The surface this antibody Fv covers, on an SCP2 sterol-binding domain-containing protein from a Deltaproteobacteria bacterium, is largely acidic. The light chain lies against a helix, and the heavy chain against neighbouring strands and a loop.

Target: MLGDTKAKGGKKLMSVSTPREFMVDVLPAKLNADPARLAGLDVSILLNIKGDEGGDWVIRIKEQKVEVYEGEIDKPTINIKIKDSDYVKLVNGELSGPRAFMTGKLKFKGDMSAALKLQKLGII

Starting design: VH: EVQLQQSGPELVKPGASVKMSCKASGYTFTEHRMHWVKQKPGQGLEWIGFISPKSGNIKYNEKFKGKATLTSDKSSSTAYMELSSLTSKDSAVYYCARDSGPKLGLDYWGQGTTLTVSS VL: DVLMTQTPLSLPVSLGDQASISCRSSQSLTKFNGEPLLEWYLQKPGQSPKLLIYKVSNRFSGVPDRFSGSGSGTDFTLKISRVEAEDLGVYYCFQGRFSHRTFGGGTKLEIK

Folding the sequences together gives this model.
């Protein structure tokens, strides 16, 4: 997806400055606004974000509901690792998921099918 | 049931160090961060920091960096806080509190450990 | 650091009155339409604090429905519709929006 600002001079896209802003202010509201997109998902994501603005985040999707909290879990469906600045670029649309993965900026353990679903949901 | 049992009161001299404990039971210790909170006599609550017992990751309130050291022992389900270079300003009740995780609140608190720093 | 300012510092009431406690943050706790990580705690005399409200308006388990929270941005309010004796103590707001957490200074609810 192109996350860059497309409208010149007239419209400014909303963006986050830290991963925490995305996890707290954006992601839960975004996903819970359209529960149909979550149908059939029963997954847990461990997102380890490195850097001073990073943290360890759990995203739990079950029964068309999303919970996002700071913490860890033992056996996530997928574990993703990324630097704080790269994650900000990724969720702001300044870095694509495929490019981040191919260049080693985004690493994950888990099924590629699950990773692609997370990309479509805007988690990565 | 979730319980946090804190170590008993401490009376120490200025300049010394003290290490207090918070033993957790009734839940999976490694799945919940443990926070520490200071309360001076007759005053409000002040957040010190937390530790993630599984990863060992720690976040400190900047005011307490160099003063407080947070550790944990997964095998005993116990969190620890060490306070160094003690002064009378460190006299307070110290609480441990469990991070609920999914609800994002501090849902269970220990009974508090009273620290008195006196000559 | 985010400063959390509570008013009033002391709130004398008669039993049965409505009480309203204000918490103001020095920075917005929301940047977008997400729910702020703003919590309320009650500390009764001689006790540890107890969670009352999380994410601005959600009552924690066992908290009576006479407690309600509201607010957005920098301004948040805890209301008690009919104060009972068991509600007396010190109320603290708390923000988790930023990595460093902060408590408000506290509001003592006491009998007039």
């Amino acid at each position: 997806m192109l996350g860059d600002t497309k409208a010149k001079g007239g419209k400014k896209l909303m963006s986050v400055s830290t991963p925490r802003e995305f996890m707290v202010d954006v992601l839960p509201a975004k996903l819970n606004a359209d529960p149909a997109r979550l149908a059939g998902l029963d997954v847990s994501i461990l997102l380890n974000i490195k850097g001073d603005e990073g943290g360890d985040w759990v995203i739990r999707i079950k029964e068309q509901k999303v919970e996002v909290y700071e913490g860890e879990i033992d056996k996530p469906t997928i574990n993703i690792k990324i630097k704080d600045s790269d994650y900000v670029k990724l969720v702001n649309g300044e870095l694509s998921g495929p490019r981040a993965f191919m260049t080693g900026k985004l690493k994950f353990k888990g099924d590629m099918s699950a990773a692609l679903k997370l990309q479509k949901l805007g988690i990565i | 049931e979730v319980q946090l049992q804190q170590s008993g009161p401490e009376l120490v001299k200025p300049g010394a160090s003290v290490k207090m404990s918070c033993k957790a039971s009734g839940y999976t210790f490694t799945e919940h961060r443990m926070h520490w909170v200071k309360q001076k006599p007759g005053q409000g609550l002040e957040w010190i920091g937390f530790i993630s017992p599984k990863s060992g990751n720690i976040k400190y309130n900047e005011k307490f960096k160099g003063k407080a050291t947070l550790t944990s022992d997964k095998s005993s389900s116990t969190a620890y806080m060490e306070l160094s270079s003690l002064t009378s300003k460190d006299s307070a009740v110290y609480y441990c509190a469990r991070d609920s995780g999914p609800k994002l609140g501090l849902d269970y608190w220990g009974q508090g450990t009273t620290l008195t720093v006196s000559s | 650091d985010v400063l959390m300012t509570q008013t009033p510092l002391s709130l004398p009431v008669s039993l049965g009155d409505q009480a309203s406690i204000s918490c103001r943050s020095s920075q917005s706790l929301t940047k977008f339409n997400g729910e702020p990580l703003l919590e309320w705690y009650l500390q009764k005399p001689g006790q540890s604090p107890k969670l009352l409200i999380y994410k601005v308006s959600n009552r924690f388990s066992g908290v009576p429905d006479r407690f309600s929270g509201s607010g957005s941005g920098t301004d948040f309010t805890l209301k008690i519709s009919r104060v009972e004796a068991e509600d007396l103590g010190v109320y603290y707001c708390f923000q988790g929006r930023f990595s460093h957490r902060t408590f408000g200074g506290g509001t003592k609810l006491e009998i007039k």

All structures and binding effects here come from prediction, and none from measurement. Numbering is sequential along each chain, not by an antibody scheme. Binder residues are marked heavy or light; the rest are the target's.

## Variant 1: heavy E31R + light L37T

In the starting design, these edits seem unfavorable to predicted binding. Heavy Glu31 in CDR-H1 sits near the like-charged Asp74, so arginine looks reasonable, but light Thr37 offers Val24 less hydrophobic surface than leucine did. The variant cannot be placed reliably, leaving the cause open.

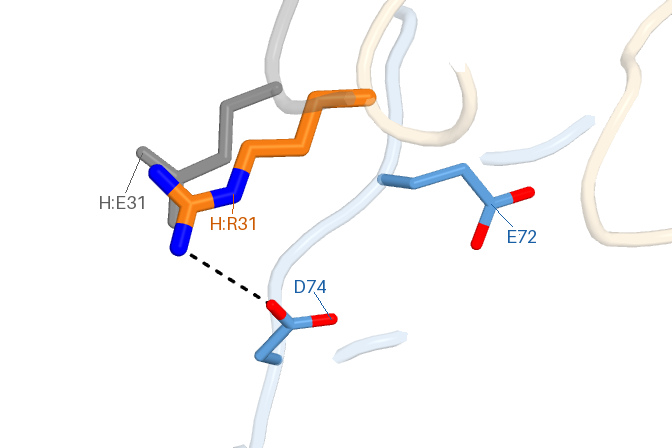
Heavy E31R near Glu72 and Asp74, with the old side chain gray, the new one orange and target residues blue. In every panel, a dashed line is a polar contact in that particular model; the description keeps to bonds found in a majority of the models.

## Variant 2: heavy S55F + light R101A

For predicted binding, this pair is far inferior to the best design so far. Alanine removes the salt bridge from light Arg101 to Glu70, while phenylalanine adds bulk where heavy Ser55 grazed Asp56 and Glu72. Either could hurt, but the new pose is uncertain.

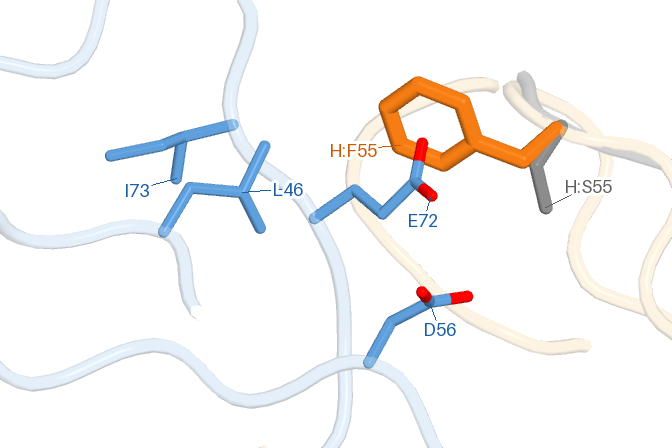
Heavy S55F, laid onto the earlier pose, near Asp56, Glu72 and Ile73.

## Variant 3: light F32L + light R97S

This is likely a setback. Light Phe32 rests against Met14, Ser15, Val16, Asp25 and Val26, and light Arg97 forms salt bridges with Glu21 and Asp25. No dependable complex emerges, but losing both ring and charge presumably loosens the hold on the helix.

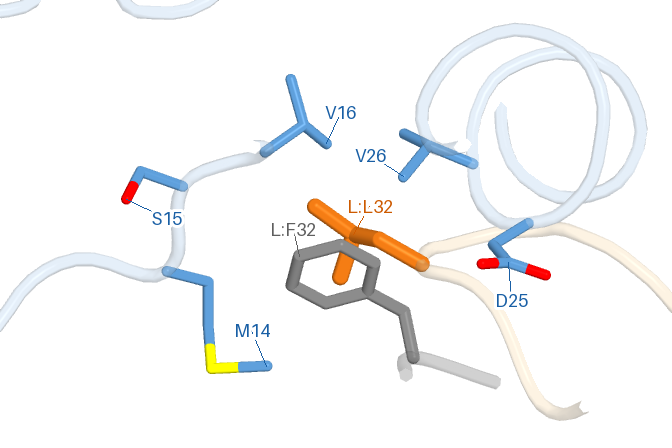
Light F32L, laid onto the earlier pose, among Met14, Val16, Asp25 and Val26.

## Variant 4: heavy P102N + light E35I

With these edits, the Fv is expected to bind worse. Heavy Pro102 in CDR-H3 lies against Tyr69, whereas light Glu35 only brushes Val24. Asparagine may sacrifice proline's rigidity and nonpolar face, though the model is too uncertain to show it.

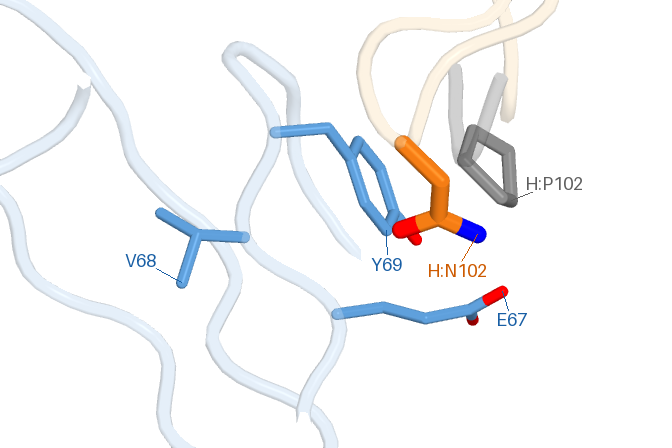
Heavy P102N, laid onto the earlier pose, beside Glu67, Val68 and Tyr69.

## Variant 5: heavy S55H + light E35W

These edits weaken predicted affinity. Both put rings at the rim, where heavy Ser55 skimmed Asp56 and Glu72, and light Glu35 skimmed Val24. Crowding is possible, but with no trustworthy pose the contacts offer no explanation.

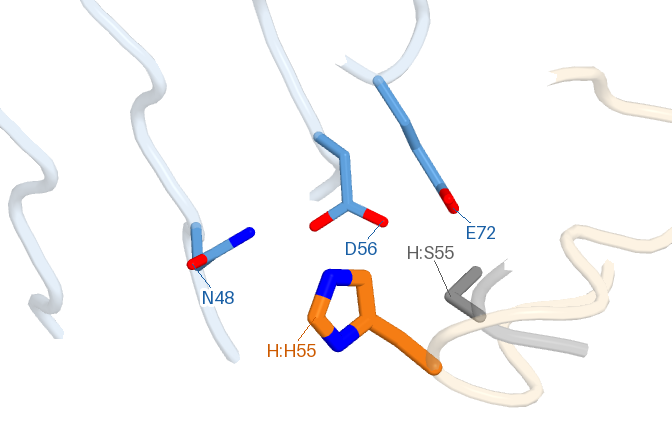
Heavy S55H near Asn48, Asp56 and Glu72.

## Variant 6: light L29M + light G34L

This CDR-L1 pair appears unfavorable to modelled binding. Light Leu29 hardly reaches Asp25, but light Gly34 hydrogen-bonds to it, backbone to backbone. Leucine may resist a conformation that glycine adopts easily; the new geometry is unresolved.

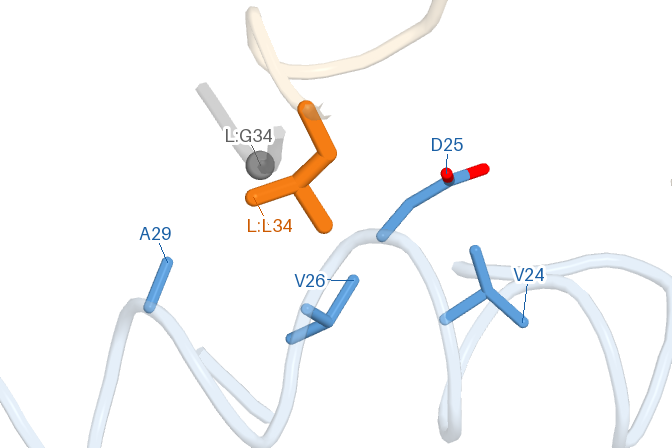
Light G34L beside Val24, Asp25, Val26 and Ala29.

## Variant 7: light L29T + light F98L

As a binder, this variant is predicted to fall below the best design so far. Light Leu29 and light Phe98 make only glancing contact with Asp25 and Arg20, respectively, and the variant docks ambiguously. The contacts don't explain the loss; perhaps these hydrophobic residues support their own loops.

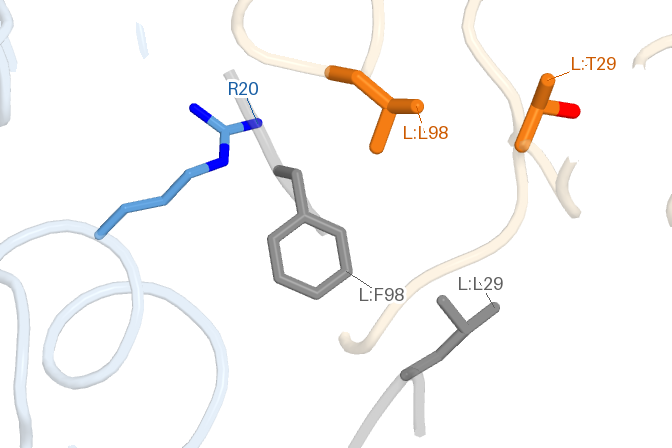
Light L29T + light F98L, shown with Arg20.

## Variant 8: heavy L104I + light G96N

The pair is probably a step backward. Heavy Leu104 leans on Tyr69, and the backbone of light Gly96 hydrogen-bonds to Arg20. Isoleucine branches closer to the backbone and asparagine adds a side chain, so either might disturb the fit, but no reliable structure distinguishes them.

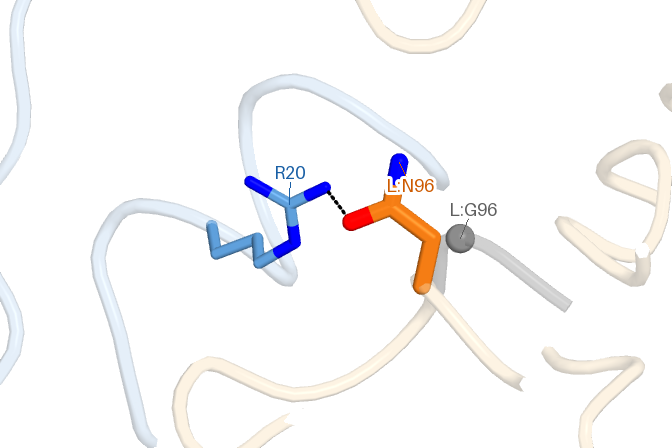
Light G96N beside Arg20.

## Variant 9: heavy N57L + light L37M

Make these edits and the computed binding is far worse. Leucine cannot keep the hydrogen bond from heavy Asn57 to Asp56, and methionine is more flexible than the light Leu37 that met Val24. The lost bond is a plausible cause, unconfirmed without a settled pose.

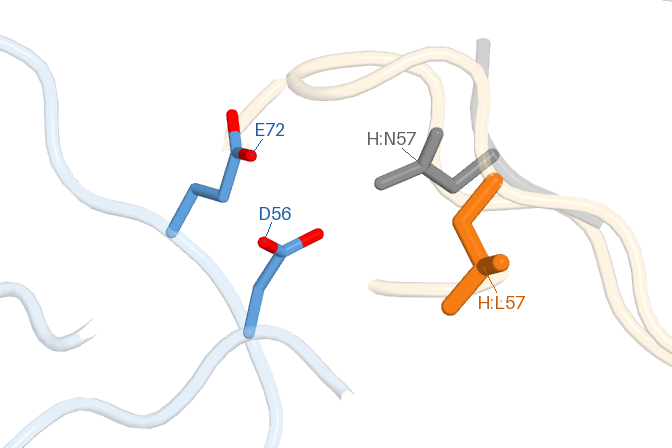
Heavy N57L, laid onto the earlier pose, near Asp56 and Glu72.

## Variant 10: heavy R33K + heavy P102M

Predicted affinity drops with this pair. Heavy Arg33 engages Glu70 through packing, a salt bridge and a hydrogen bond to its backbone. Lysine keeps the charge but changes the geometry, while methionine replaces the rigid proline against Tyr69. Neither new residue's contacts can be trusted.

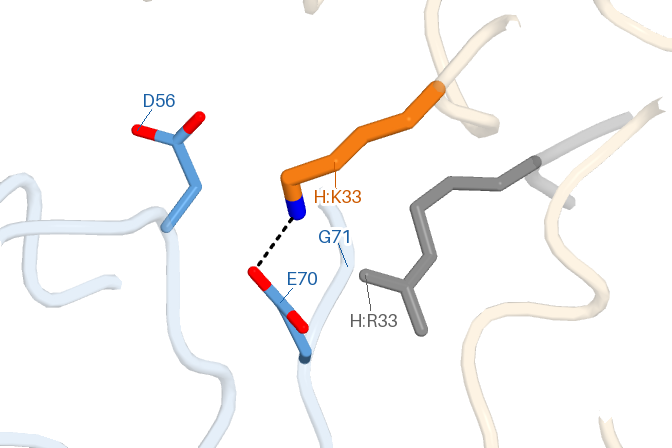
Heavy R33K near Asp56, Glu70 and Gly71.

## Variant 11: heavy L104Y + light G96S

These edits seem strongly favorable to predicted binding, and both are carried forward. Heavy Tyr104 keeps leucine's contact with Tyr69, extends onto Val68 and hydrogen-bonds to that residue's backbone. Light Ser96 holds Arg20 through its backbone just as glycine did, and light Lys31 gains packing against Glu21. The broad ring against the strand is the likelier contributor, although the edits arrive together.

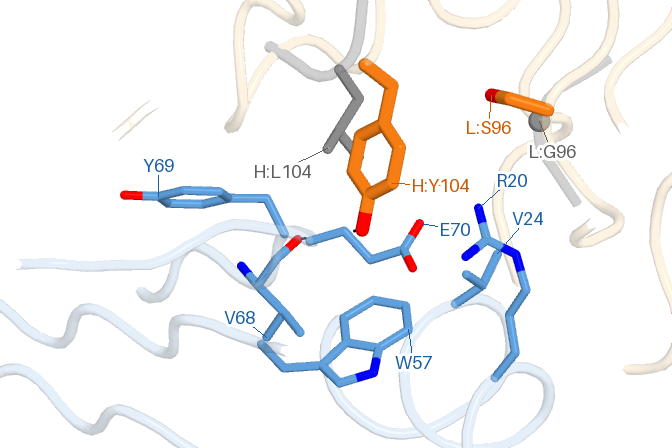
Heavy L104Y + light G96S with Arg20, Val68 and Tyr69.

## Variant 12: heavy R33L + light K31T

In modelled binding, this is inferior to the best design so far, now variant 11. Heavy Leu33 gives up the Glu70 salt bridge and lies against Glu70 and Gly71. Light Thr31 touches Val24 instead of pairing with Glu21. CDR-H2 gains contacts, but the bond from light Gly34 to Asp25 disappears, as does heavy Tyr104's packing against Val68. The losses apparently outweigh the gains.

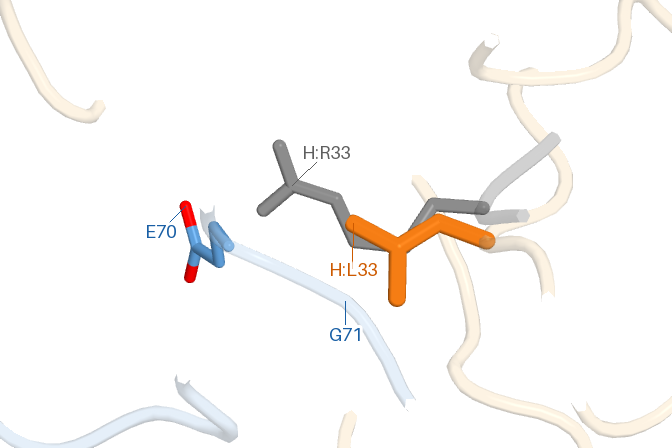
Heavy R33L beside Glu70 and Gly71.

## Variant 13: heavy R33L + heavy S52N

This is likely a large improvement, and both edits stay. Heavy Leu33 again trades the salt bridge for a fit against Glu70 and Gly71. Where serine scarcely reached Asp56, heavy Asn52 hydrogen-bonds to Asp56 and Glu72, its longer amide suiting these acids.

Nearby, heavy Phe50 meets Glu70, heavy Lys54 pairs with Glu72 and heavy Lys59 bonds to the Gly54 backbone, although heavy Ser55 loses its bonds to Glu72. Since the same leucine appeared in variant 12, its partner edit evidently matters; whether it helps alone is untested.

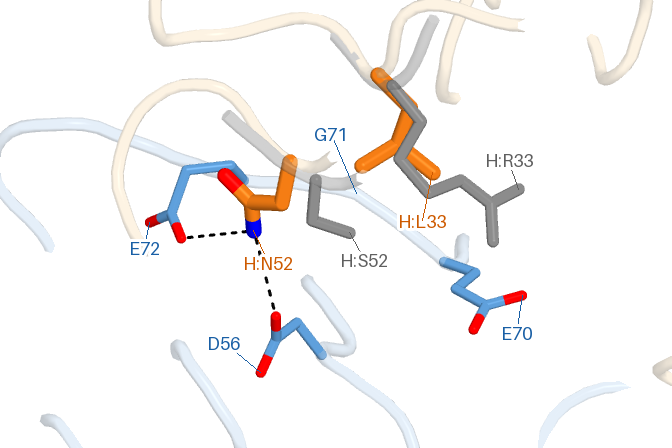
Heavy R33L + heavy S52N with Asp56, Glu70, Gly71 and Glu72.

## Variant 14: light T30S + light K31T

If these edits go into variant 13, it is expected to bind far worse. Light Lys31 had a salt bridge to Glu21 and a backbone hydrogen bond to Asp25; threonine merely rests on Val24. Light Ser30 loses a marginal touch on Asp25, and CDR-H1 loses hydrogen bonds to Asp74. Both variants containing light K31T fare badly, which implicates the lysine without isolating it.

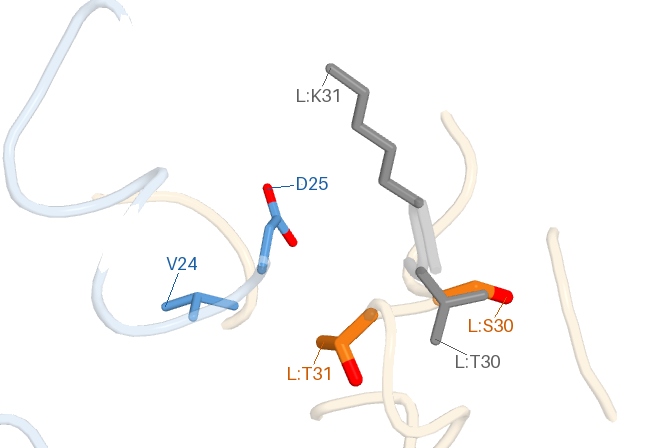
Light T30S + light K31T near Val24 and Asp25, with the old binder laid onto the new pose.

## Variant 15: heavy K59I + light S96F

This pair sharply weakens computed affinity. Heavy Lys59, though close to Arg20, paired with Glu70 and bonded to the Gly54 backbone; isoleucine just grazes Gly51 and Asp52. Light Phe96 retains the backbone bond to Arg20, while CDR-H1 again loses contacts with Asp74. The missing lysine is the visible suspect, but phenylalanine's bulk may contribute.

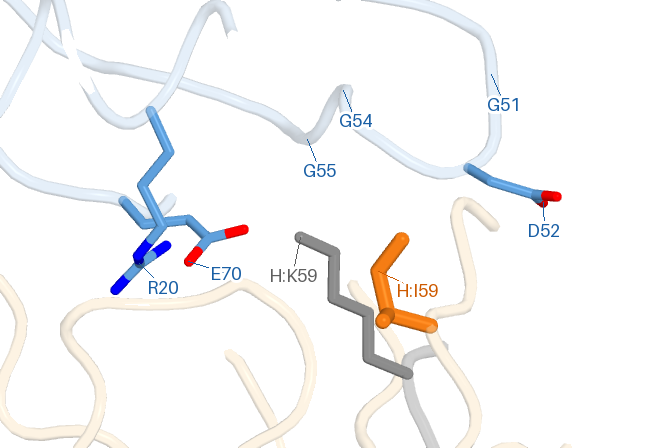
Heavy K59I with Arg20, Gly51, Asp52, Gly54 and Glu70.

## Variant 16: heavy Y104F + light S96G

These edits seem inconsequential for predicted binding and are not kept. Heavy Phe104 still covers Val68 and Tyr69 without tyrosine's hydrogen bond, and light Gly96 still holds Arg20. Heavy Lys59 exchanges its Glu70 salt bridge for a bond to the Asp52 backbone. This suggests that variant 11 owes more to the ring than to the hydroxyl or the serine.

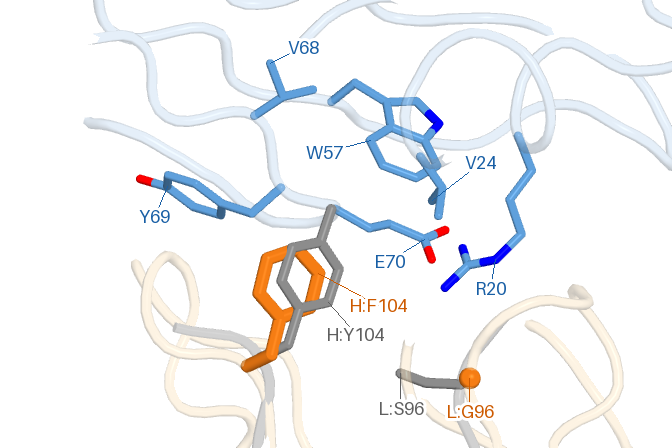
Heavy Y104F + light S96G with Arg20, Val68 and Tyr69.

## What this target wants

The best design overall is variant 13, carrying heavy R33L + heavy S52N + heavy L104Y + light G96S. Its interface is confidently modelled, and it is predicted to bind far better than the start.

Final design: VH: EVQLQQSGPELVKPGASVKMSCKASGYTFTEHLMHWVKQKPGQGLEWIGFINPKSGNIKYNEKFKGKATLTSDKSSSTAYMELSSLTSKDSAVYYCARDSGPKYGLDYWGQGTTLTVSS VL: DVLMTQTPLSLPVSLGDQASISCRSSQSLTKFNGEPLLEWYLQKPGQSPKLLIYKVSNRFSGVPDRFSGSGSGTDFTLKISRVEAEDLGVYYCFQSRFSHRTFGGGTKLEIK

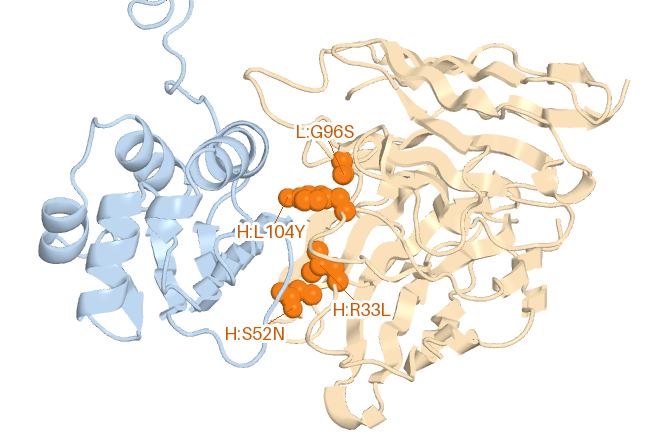
The final complex, with the target pale blue, the binder pale orange and side chains that differ from the start as orange spheres.

On the strands and loop, the predictions favor an aromatic ring at heavy 104 against Val68 and Tyr69, with heavy Pro102 alongside. They favor amides at heavy 52 and 57 around Asp56, and lysines at heavy 54 and 59 facing Glu72 and Glu70. Not every salt bridge is needed: leucine serves at heavy 33 alongside heavy Asn52, while light Arg101 still pairs with Glu70.

On the helix, they favor positive charge at light 31 and 97 for Glu21 and Asp25, hydrophobic packing from light Phe32 and light Leu37, and glycine at light 34. Light 96 holds Arg20 through its backbone, so glycine or serine suffices.

They argue against rings at heavy 55, larger residues at light 96, and stripping charge or hydrogen-bonding groups from light 31, 97 and 101 or heavy 57 and 59. Because every variant pairs its edits, each single-position preference remains an inference.